# Fitting a nanobody to a helical surface of FliT

The target is the flagellar protein FliT from Natronospirillum, or possibly one domain of it. The chosen site is mostly helical, with a short connecting loop, and mixes leucines with polar and charged side chains. A binder must cover the hydrophobic groups while giving partners to any polar groups it buries. All structures here are computed, so every effect on binding is a prediction, not a measurement.

Target sequence: MALENQFDRIQALTAAMQEKIVSEPDRVPQIWEERQQILEDLLSESRLSALSTQDLNWLRDAVEQLQQEDQRFLDSLNASQKEIIAVLRKQQGDAKAINAYQKQQDS

Starting nanobody, 121 residues: QVQLVESGGGLVQAGGSLRLSCAASGRNLSGYAMGWFRQAPGKEREFVAVVGSKDGSTDYAHSVKGRFTISRDNAKNTVYLQMNSLKPEDTAVYYCAVRKILPGLNFEDYWGQGTQVTVSS

Predicted complex (target, then binder):
Amino acid sequence: MALENQFDRIQALTAAMQEKIVSEPDRVPQIWEERQQILEDLLSESRLSALSTQDLNWLRDAVEQLQQEDQRFLDSLNASQKEIIAVLRKQQGDAKAINAYQKQQDS
Amino acid sequence: QVQLVESGGGLVQAGGSLRLSCAASGRNLSGYAMGWFRQAPGKEREFVAVVGSKDGSTDYAHSVKGRFTISRDNAKNTVYLQMNSLKPEDTAVYYCAVRKILPGLNFEDYWGQGTQVTVSS
Repeated sequence: MALENQFDRIQALTAAMQEKIVSEPDRVPQIWEERQQILEDLLSESRLSALSTQDLNWLRDAVEQLQQEDQRFLDSLNASQKEIIAVLRKQQGDAKAINAYQKQQDS
Repeated sequence: QVQLVESGGGLVQAGGSLRLSCAASGRNLSGYAMGWFRQAPGKEREFVAVVGSKDGSTDYAHSVKGRFTISRDNAKNTVYLQMNSLKPEDTAVYYCAVRKILPGLNFEDYWGQGTQVTVSS
């Protein structure tokens, strides 16, 4: 139950998630949830309290770095969704004659 | 200021028992996890046992599970370690420690000065 072994698994799941978002995106939520369960177990009060001060300092920096990586990953997904939404809104906007006709009927 | 004072150490024969106490002063430690670490000569300090601040959950080093029991009394600001079936390899200085985990994995630590436990074969 060495801290390094648990964090190696967290890193492996993170790399798998980044690869799978291209090849098998439907599997990404399961990988994310598995990694989060390991993190929650690792960050429990009893587990943190059993660590040396040096290991706790190391873990703080490692988790901070992981959170920054996660935010960049999530931002990339939001950018893709915004691009799709913008395409759909453009299609809706290009139907201006239909929208003007429909507004006249709704009165 | 926080002061932690360990007591209950001493010399004991293998197979015997000791009860360590750690009394805290200067602050109510009910919000802190409380625990014990030990250090044998020439070795790094190692975790022994911890009891959590909220639900009394405990964790133990594998080498002491089933032989040692940690407990706390928040009214007395005190943590205890009952050590049964002692072995020569349990010989060490035992340190009381308290820790509060803060947002961002920051923390507050306080450590006692240690009490010697010697287990003769």

Numbering is sequential along each chain and follows no antibody scheme. Target residues are labeled FliT; all others belong to the nanobody. Each round modifies the running best, initially the starting design, and is compared with it.

## Round 1

Tyr32Val/Arg99Pro/Leu105Tyr/Asp109Glu changes CDR1 and CDR3 together. Tyr32 grazes FliT Glu45. Arg99 hydrogen-bonds to the backbone of FliT Leu48 and Leu51, Leu105 lies in a hydrophobic patch including FliT Leu43, Leu48, Leu59 and Val63, and Asp109 hydrogen-bonds to FliT Thr53.

Predicted binding is greatly reduced, and no reliable complex emerges. Proline cannot supply arginine's hydrogen bonds, but any of the four substitutions could contribute.

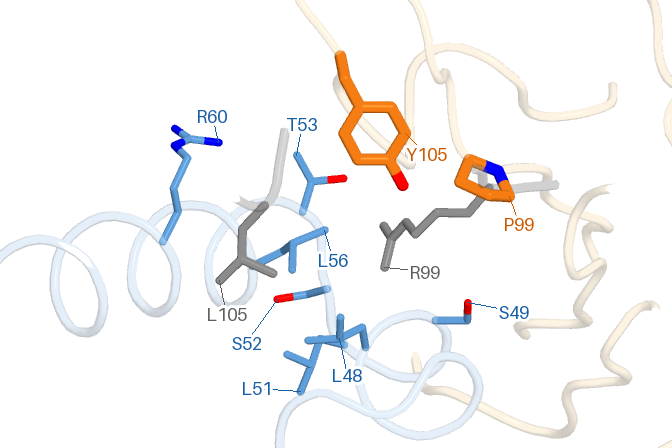
Leu105Tyr and Arg99Pro, superimposed on the earlier design's pose near FliT Leu48, Leu51 and Arg60, with old side chains gray, new ones orange and target residues blue. Throughout, dashed lines are the polar contacts of just the one model drawn; the discussion ignores those that don't recur across predictions.

## Round 2

Arg99Val alone replaces the arginine that bonds to the FliT backbone and rests against FliT Leu56.

This is predicted to be strongly deleterious, again leaving the pose uncertain. Valine is short and has no side-chain donor, so it probably cannot hold the backbone carbonyls at the end of the target helix. Losing Arg99 could by itself explain round 1.

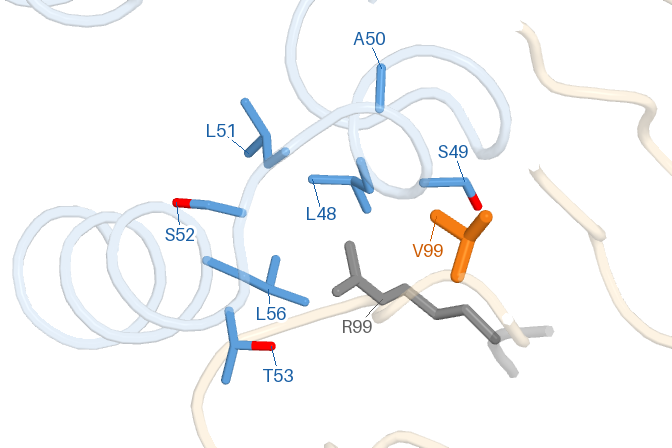
Arg99Val, laid onto the earlier design's pose beside FliT Leu48, Leu51 and Leu56.

## Round 3

Tyr32Trp enlarges the CDR1 aromatic residue that brushes FliT Glu45.

Predicted binding is essentially unchanged, and the starting design stays. Tryptophan makes the same marginal contact, suggesting that the larger ring has little to cover here.

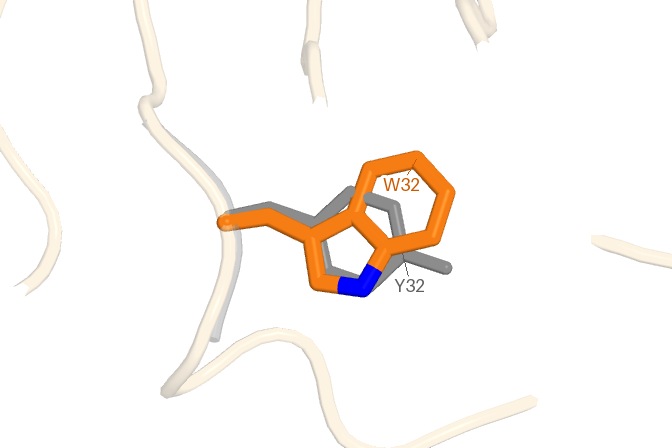
Tyr32Trp, with the old binder laid onto the new pose and no target residue near enough to draw.

## Round 4

Gly104Arg/Asp109Glu lengthens two CDR3 residues. Gly104 scarcely reaches FliT Arg60, while Asp109 bonds to FliT Thr53.

The pair is expected to enhance affinity and becomes the running best. Arg104 forms a salt bridge with FliT Glu64 and lies against FliT Gln105. Glu109 keeps the threonine hydrogen bond and adds packing there. Greater reach plausibly helps at both positions, though their contributions cannot be separated.

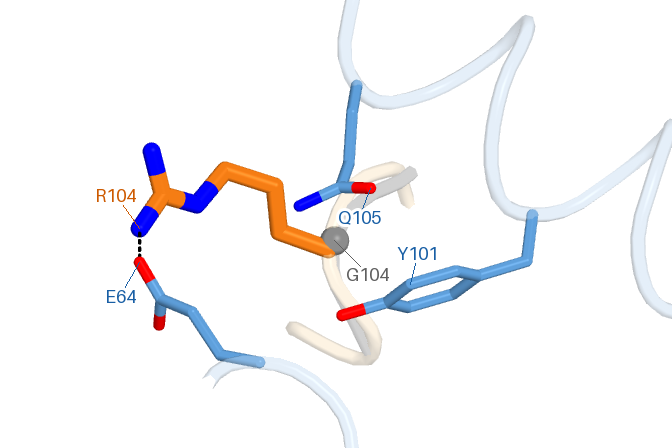
Gly104Arg near FliT Glu64, Tyr101 and Gln105, with the old binder laid onto the new pose.

## Round 5

In Tyr32Asn/Pro103Tyr, the outgoing tyrosine has no steady target contact, and the CDR3 proline sits against FliT Gln104.

Predicted binding is reduced. Asn32 only grazes FliT Glu45, and Tyr103 meets FliT Gln102 instead. The contacts offer little explanation, although proline restricts the backbone and may help shape this loop.

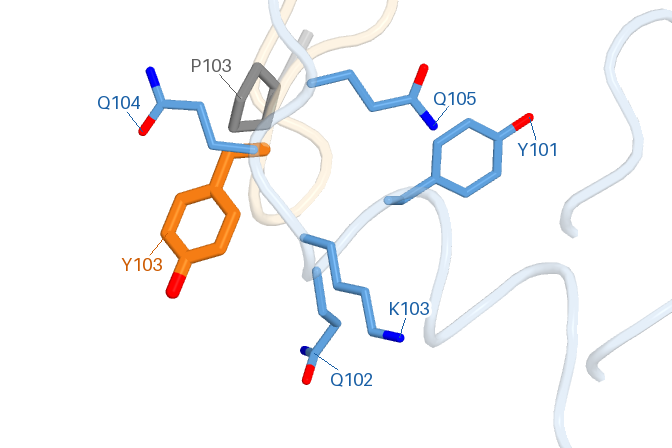
Pro103Tyr beside FliT Gln102 and Gln104.

## Round 6

Ser53Gly/Leu105Tyr alters CDR2 and CDR3. Ser53 bonds to FliT Glu45 through both backbone and side chain. Leu105 occupies the hydrophobic patch, now also touching FliT Tyr101.

The combination is expected to reduce affinity. Gly53 retains only the backbone bond, and although Lys54 gains one to FliT Glu45, Asp55 comes close to that like charge. Tyr105 loses FliT Leu48, Leu59 and Tyr101. Either poorer polar pairing or poorer packing could be responsible.

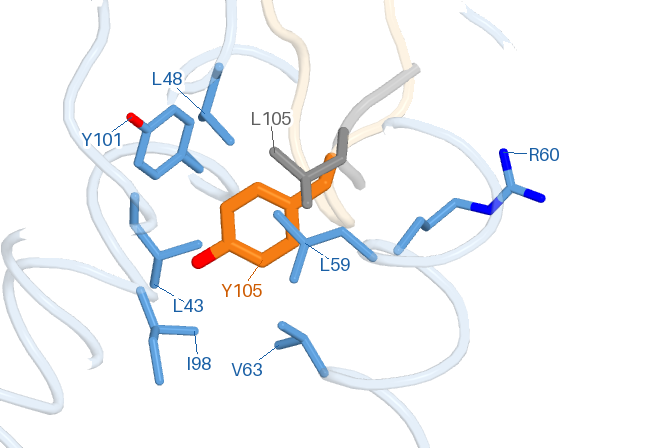
Leu105Tyr among FliT Leu43, Leu48, Leu59, Arg60 and Val63.

## Round 7

Glu109His exchanges the carboxylate that bonds to and packs against FliT Thr53 for an imidazole.

Predicted binding falls sharply. His109 hardly touches the threonine, and a new backbone bond from Leu105 to FliT Arg60 does not compensate. Since both aspartate and glutamate make the hydrogen bond, a carboxylate appears well suited to this hydroxyl.

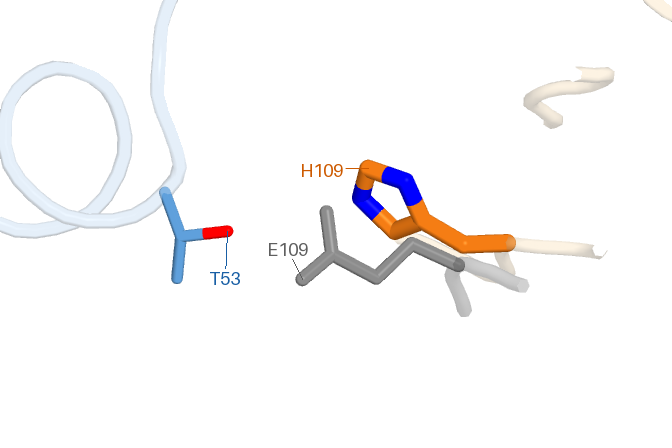
Glu109His next to FliT Thr53.

## Round 8

Leu105Thr/Glu109His combines the same histidine, at the FliT Thr53 contact, with a smaller, polar replacement for the leucine in the hydrophobic patch.

The variant is predicted to be strongly deleterious and has no dependable pose. Histidine alone already carries a large predicted penalty, so little can be concluded about threonine.

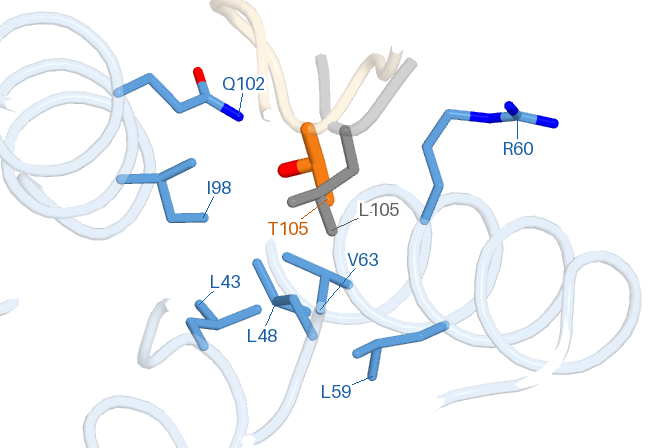
Leu105Thr near FliT Leu43, Leu48, Leu59 and Val63.

## Round 9

Val50Ile/Arg104Tyr replaces a CDR2 valine that touches FliT Ser46 and the arginine paired with FliT Glu64.

The predicted effect is neutral, so the round 4 design remains. Ile50 extends to FliT Ser49, while Tyr104 gives up the salt bridge and rests on FliT Tyr101. New packing may offset the lost charge pair, which seems dispensable in this setting.

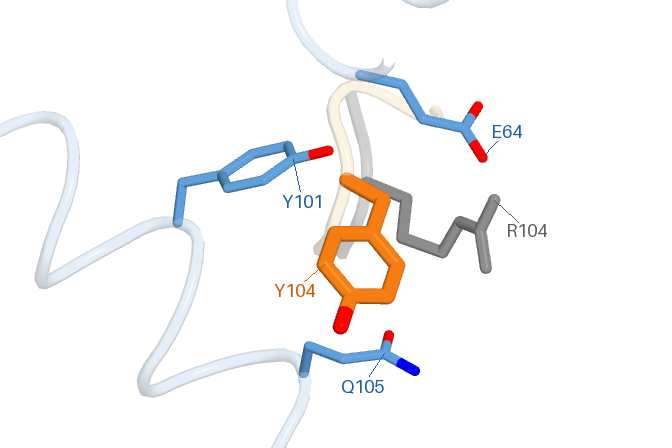
Arg104Tyr with FliT Glu64, Tyr101 and Gln105.

## Round 10

Asp59Glu/Leu105Phe/Asn106Tyr/Phe107Leu changes one CDR2 residue and three in CDR3. Asp59 skims FliT Ser46 and Arg47, Leu105 fills the hydrophobic patch, Asn106 bonds to FliT Arg60, and Phe107 covers FliT Thr53, Leu56 and Asn57.

Predicted binding is about the same, and the set is not kept. Glu59 gains a salt bridge with FliT Arg47, Phe105 retains much of the patch, and Tyr106 packs against FliT Arg60. However, Leu107 reaches only FliT Leu56, and Glu109 loses its hydrogen bond. Gains and losses may cancel.

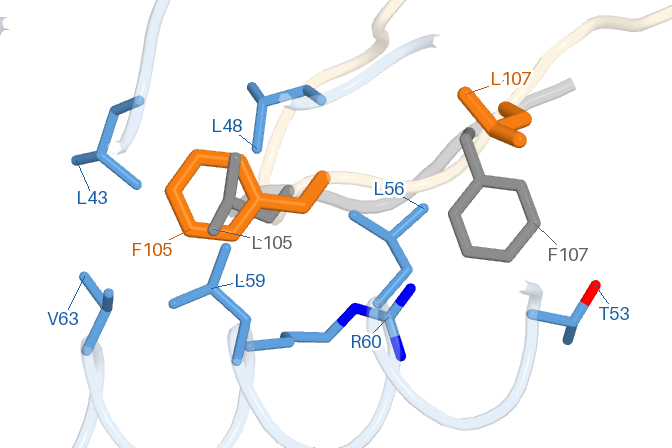
Leu105Phe and Phe107Leu near FliT Leu43, Thr53, Leu56 and Val63.

## Round 11

Ser53Arg/Ser57Asp puts opposite charges into CDR2. Ser53 is hydrogen-bonded to FliT Glu45, whereas Ser57 has no consistent partner.

These substitutions are expected to reduce affinity. Arg53 forms a salt bridge with the glutamate, but serine's hydrogen bonds disappear, and Asp57 puts a negative charge nearby. Repulsion, the lost bonds or both probably outweigh the new ion pair.

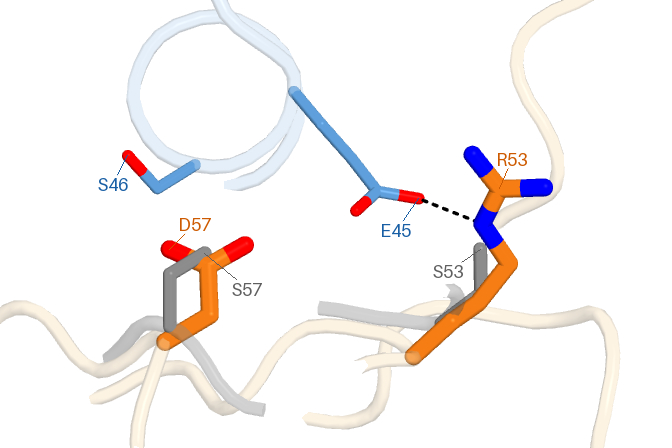
Ser53Arg and Ser57Asp beside FliT Glu45 and Ser46.

## Round 12

Ile101Phe introduces an aromatic ring where a CDR3 isoleucine touches only FliT Leu48.

Predicted binding is improved, and Phe101 joins the running best. The ring spans FliT Glu45, Leu48, Ser49 and Leu56, while framework Phe37 gains contact with FliT Leu51. The broader side chain likely fills space that isoleucine leaves open between the leucines.

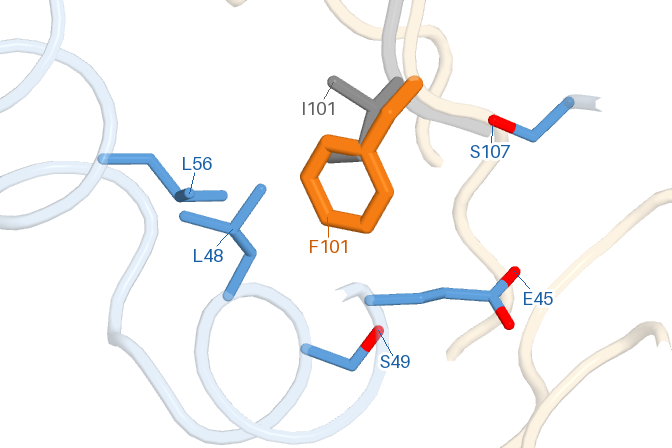
Ile101Phe among FliT Glu45, Leu48, Ser49 and Leu56.

## Round 13

Glu109Tyr places a phenol at the position that hydrogen-bonds to FliT Thr53.

A large loss of affinity is predicted, with no trustworthy pose. Tyrosine can hydrogen-bond, but like histidine it is a rigid ring without the negative charge. Either difference could account for the preference for an acid.

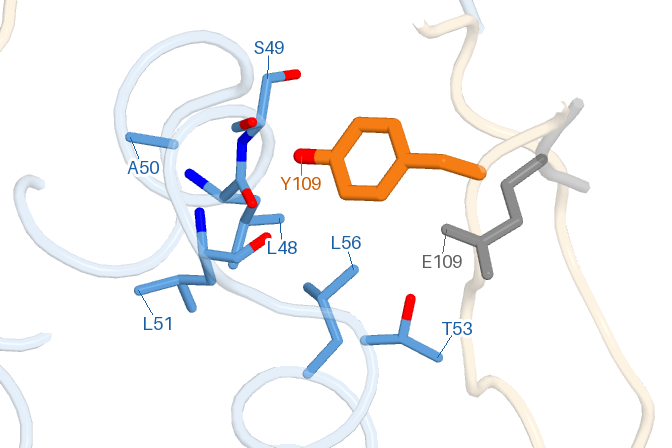
Glu109Tyr, laid onto the earlier design's pose near FliT Leu51, Thr53 and Leu56.

## Round 14

Val50Met lengthens the CDR2 residue that now rests against FliT Ser49.

The substitution is predicted to be neutral, and valine stays. Met50 touches both FliT Ser46 and Ser49, as isoleucine does. Extra hydrocarbon against these small polar residues apparently adds little.

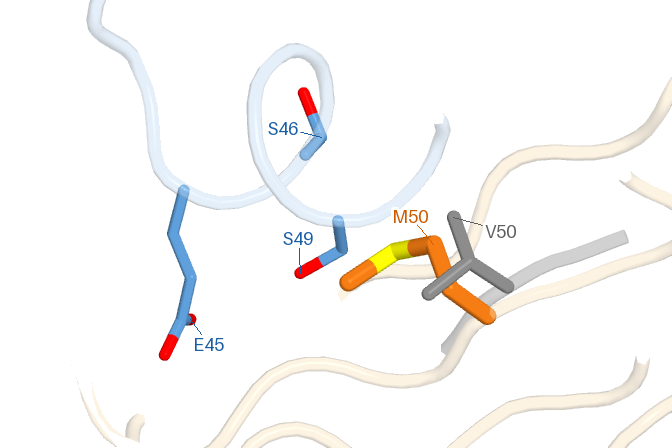
Val50Met beside FliT Ser46 and Ser49.

## Round 15

Asn28Thr/Leu102Phe/Leu105Ala/Asn106Tyr mainly reshapes CDR3. Asn28 in CDR1 has no stable contact, and Leu102 and Asn106 only brush FliT Gln104 and Arg60, respectively. Leu105 lies against FliT Leu43, Arg60, Val63 and Tyr101.

Together they are predicted to be beneficial, and all four are carried forward. Thr28 remains without a steady partner. Phe102 meets FliT Tyr101, Ala105 touches FliT Leu59 and Arg60, and Tyr106 lies along FliT Arg60 and hydrogen-bonds to FliT Glu64. Pro103 gains FliT Ile98 and Ala100, and Arg104 gains FliT Val63. The small alanine may let its neighbors settle closer, but no single substitution can be credited.

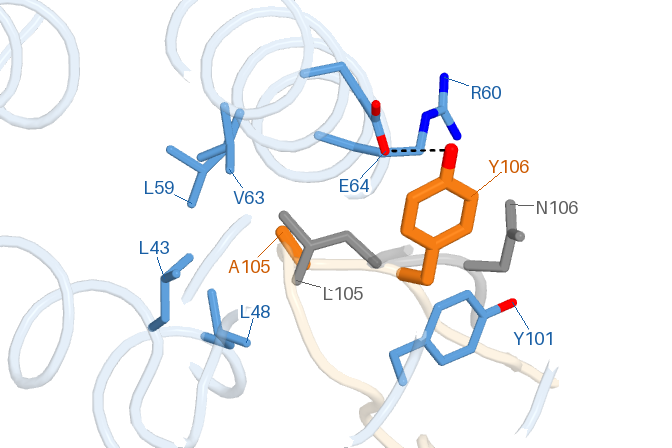
Leu105Ala and Asn106Tyr near FliT Leu59, Arg60, Val63 and Glu64.

## Round 16

Val50Asn/Ala105Trp makes the residue against FliT Ser49 polar and greatly enlarges the one against FliT Leu59 and Arg60.

Predicted binding is reduced. Asn50 keeps its contact, and Trp105 reaches FliT Leu43 and Val63, but Pro103 and Arg104 lose the packing gained in round 15. The indole may displace the loop, although a cost from asparagine cannot be excluded.

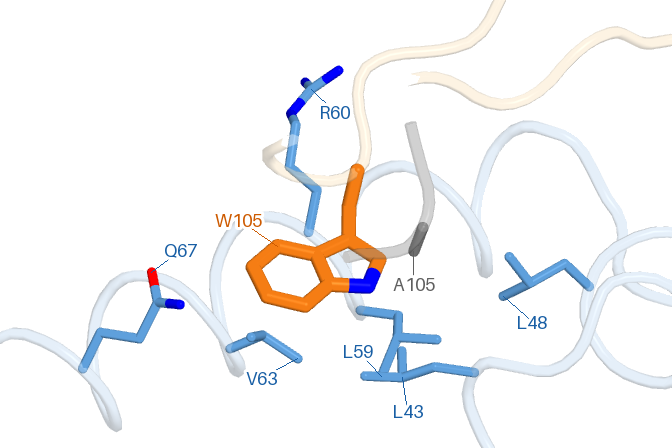
Ala105Trp among FliT Leu43, Leu59, Arg60 and Val63.

## Round 17

Phe107Val shrinks the side chain covering FliT Thr53, Leu56 and Asn57.

This is predicted to be deleterious. Val107 retains only FliT Leu56. Elsewhere, Arg99 loses that leucine, Pro103 loses FliT Ile98, and Arg104 loses its salt bridge. The ring probably both covers the helix and supports CDR3. Leucine shows the same reduced coverage in round 10, where other substitutions may mask a cost.

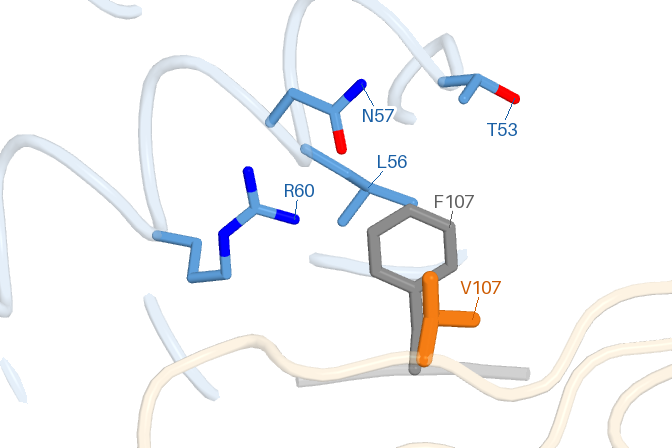
Phe107Val beside FliT Thr53, Leu56 and Asn57.

## Round 18

Phe102His/Pro103Gln makes two adjacent residues more polar. Both touch FliT Tyr101, and the proline also contacts FliT Ile98 and Ala100.

Affinity is expected to fall. His102 has no steady partner, and Gln103 only grazes FliT Gln102 and Lys103. Arg104 also loses its salt bridge and its backbone bond to FliT Ala97. As in round 5, removing proline may loosen the loop, and here hydrophobic packing is lost too.

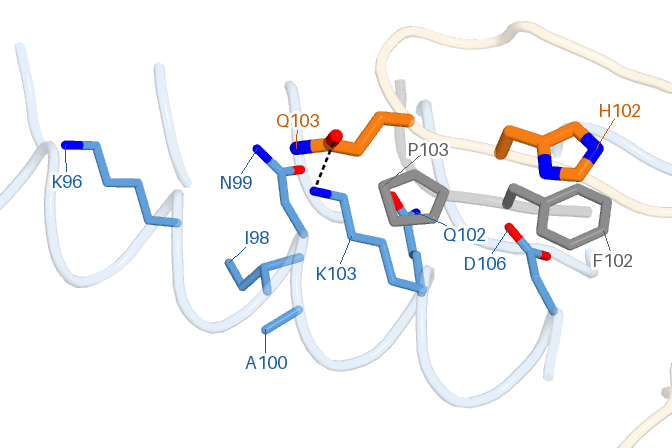
Pro103Gln and Phe102His near FliT Ile98, Ala100, Gln102 and Lys103.

## Round 19

Phe101Leu/Arg104Asn shortens two well-connected residues. Phe101 spans FliT Glu45, Leu48, Ser49 and Leu56. Arg104 by now pairs with FliT Glu64, packs against FliT Val63, and hydrogen-bonds to FliT Gln67 and the backbone of FliT Ala97 and Ile98.

Predicted binding is greatly reduced. Leu101 keeps only FliT Leu48 and Ser49, and Asn104 merely rests on FliT Tyr101. Leucine probably underfills the space, as isoleucine seems to, while asparagine appears too short to link the helices. Their shares of the loss are unknown.

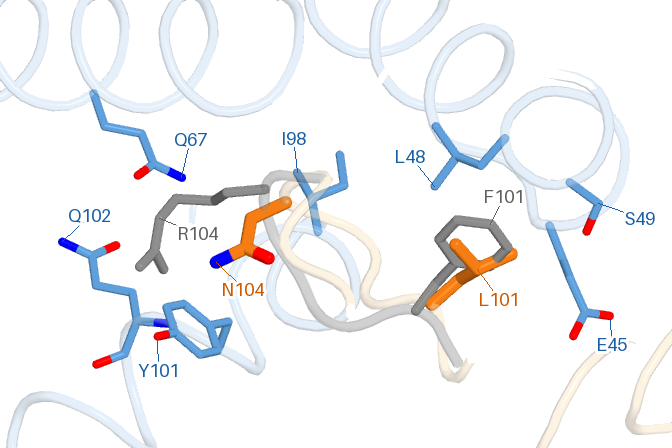
Arg104Asn and Phe101Leu with FliT Glu45, Leu48, Gln67, Ile98 and Tyr101.

## What FliT wants from a binder

The best design overall comes from round 15 and carries Asn28Thr/Ile101Phe/Leu102Phe/Gly104Arg/Leu105Ala/Asn106Tyr/Asp109Glu. Its predicted binding is much improved over the start, and its interface is modeled with confidence.

Final nanobody: QVQLVESGGGLVQAGGSLRLSCAASGRTLSGYAMGWFRQAPGKEREFVAVVGSKDGSTDYAHSVKGRFTISRDNAKNTVYLQMNSLKPEDTAVYYCAVRKFFPRAYFEEYWGQGTQVTVSS

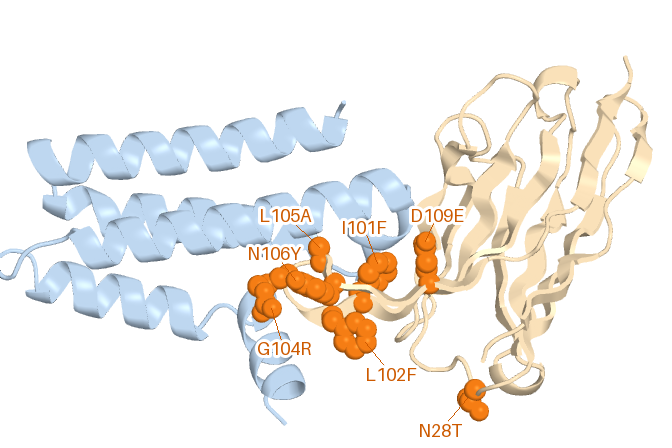
The final complex, with FliT pale blue, the nanobody pale orange and side chains that differ from the start as orange spheres.

The predictions favor an interface carried by CDR3. Single substitutions give the clearest evidence: arginine at 99 for the target backbone around FliT Leu51, an acid at 109 for FliT Thr53, and phenylalanines at 101 and 107, both against FliT Leu56.

Combined substitutions support, less directly, hydrophobic Phe102 and Pro103 against FliT Tyr101, a long Arg104 and a hydrogen-bonding Tyr106 toward FliT Glu64, and Ser53 at FliT Glu45. Alanine at 105 suits the final loop, although larger nonpolar residues fit earlier versions. Tryptophan at 32 and methionine at 50 bring no predicted gain.

The models argue against removing Arg99, placing histidine or tyrosine at 109, or shrinking the phenylalanines at 101 and 107. More tentatively, they disfavor replacing Pro103, crowding position 105 with tryptophan, and bringing negative charge close to FliT Glu45.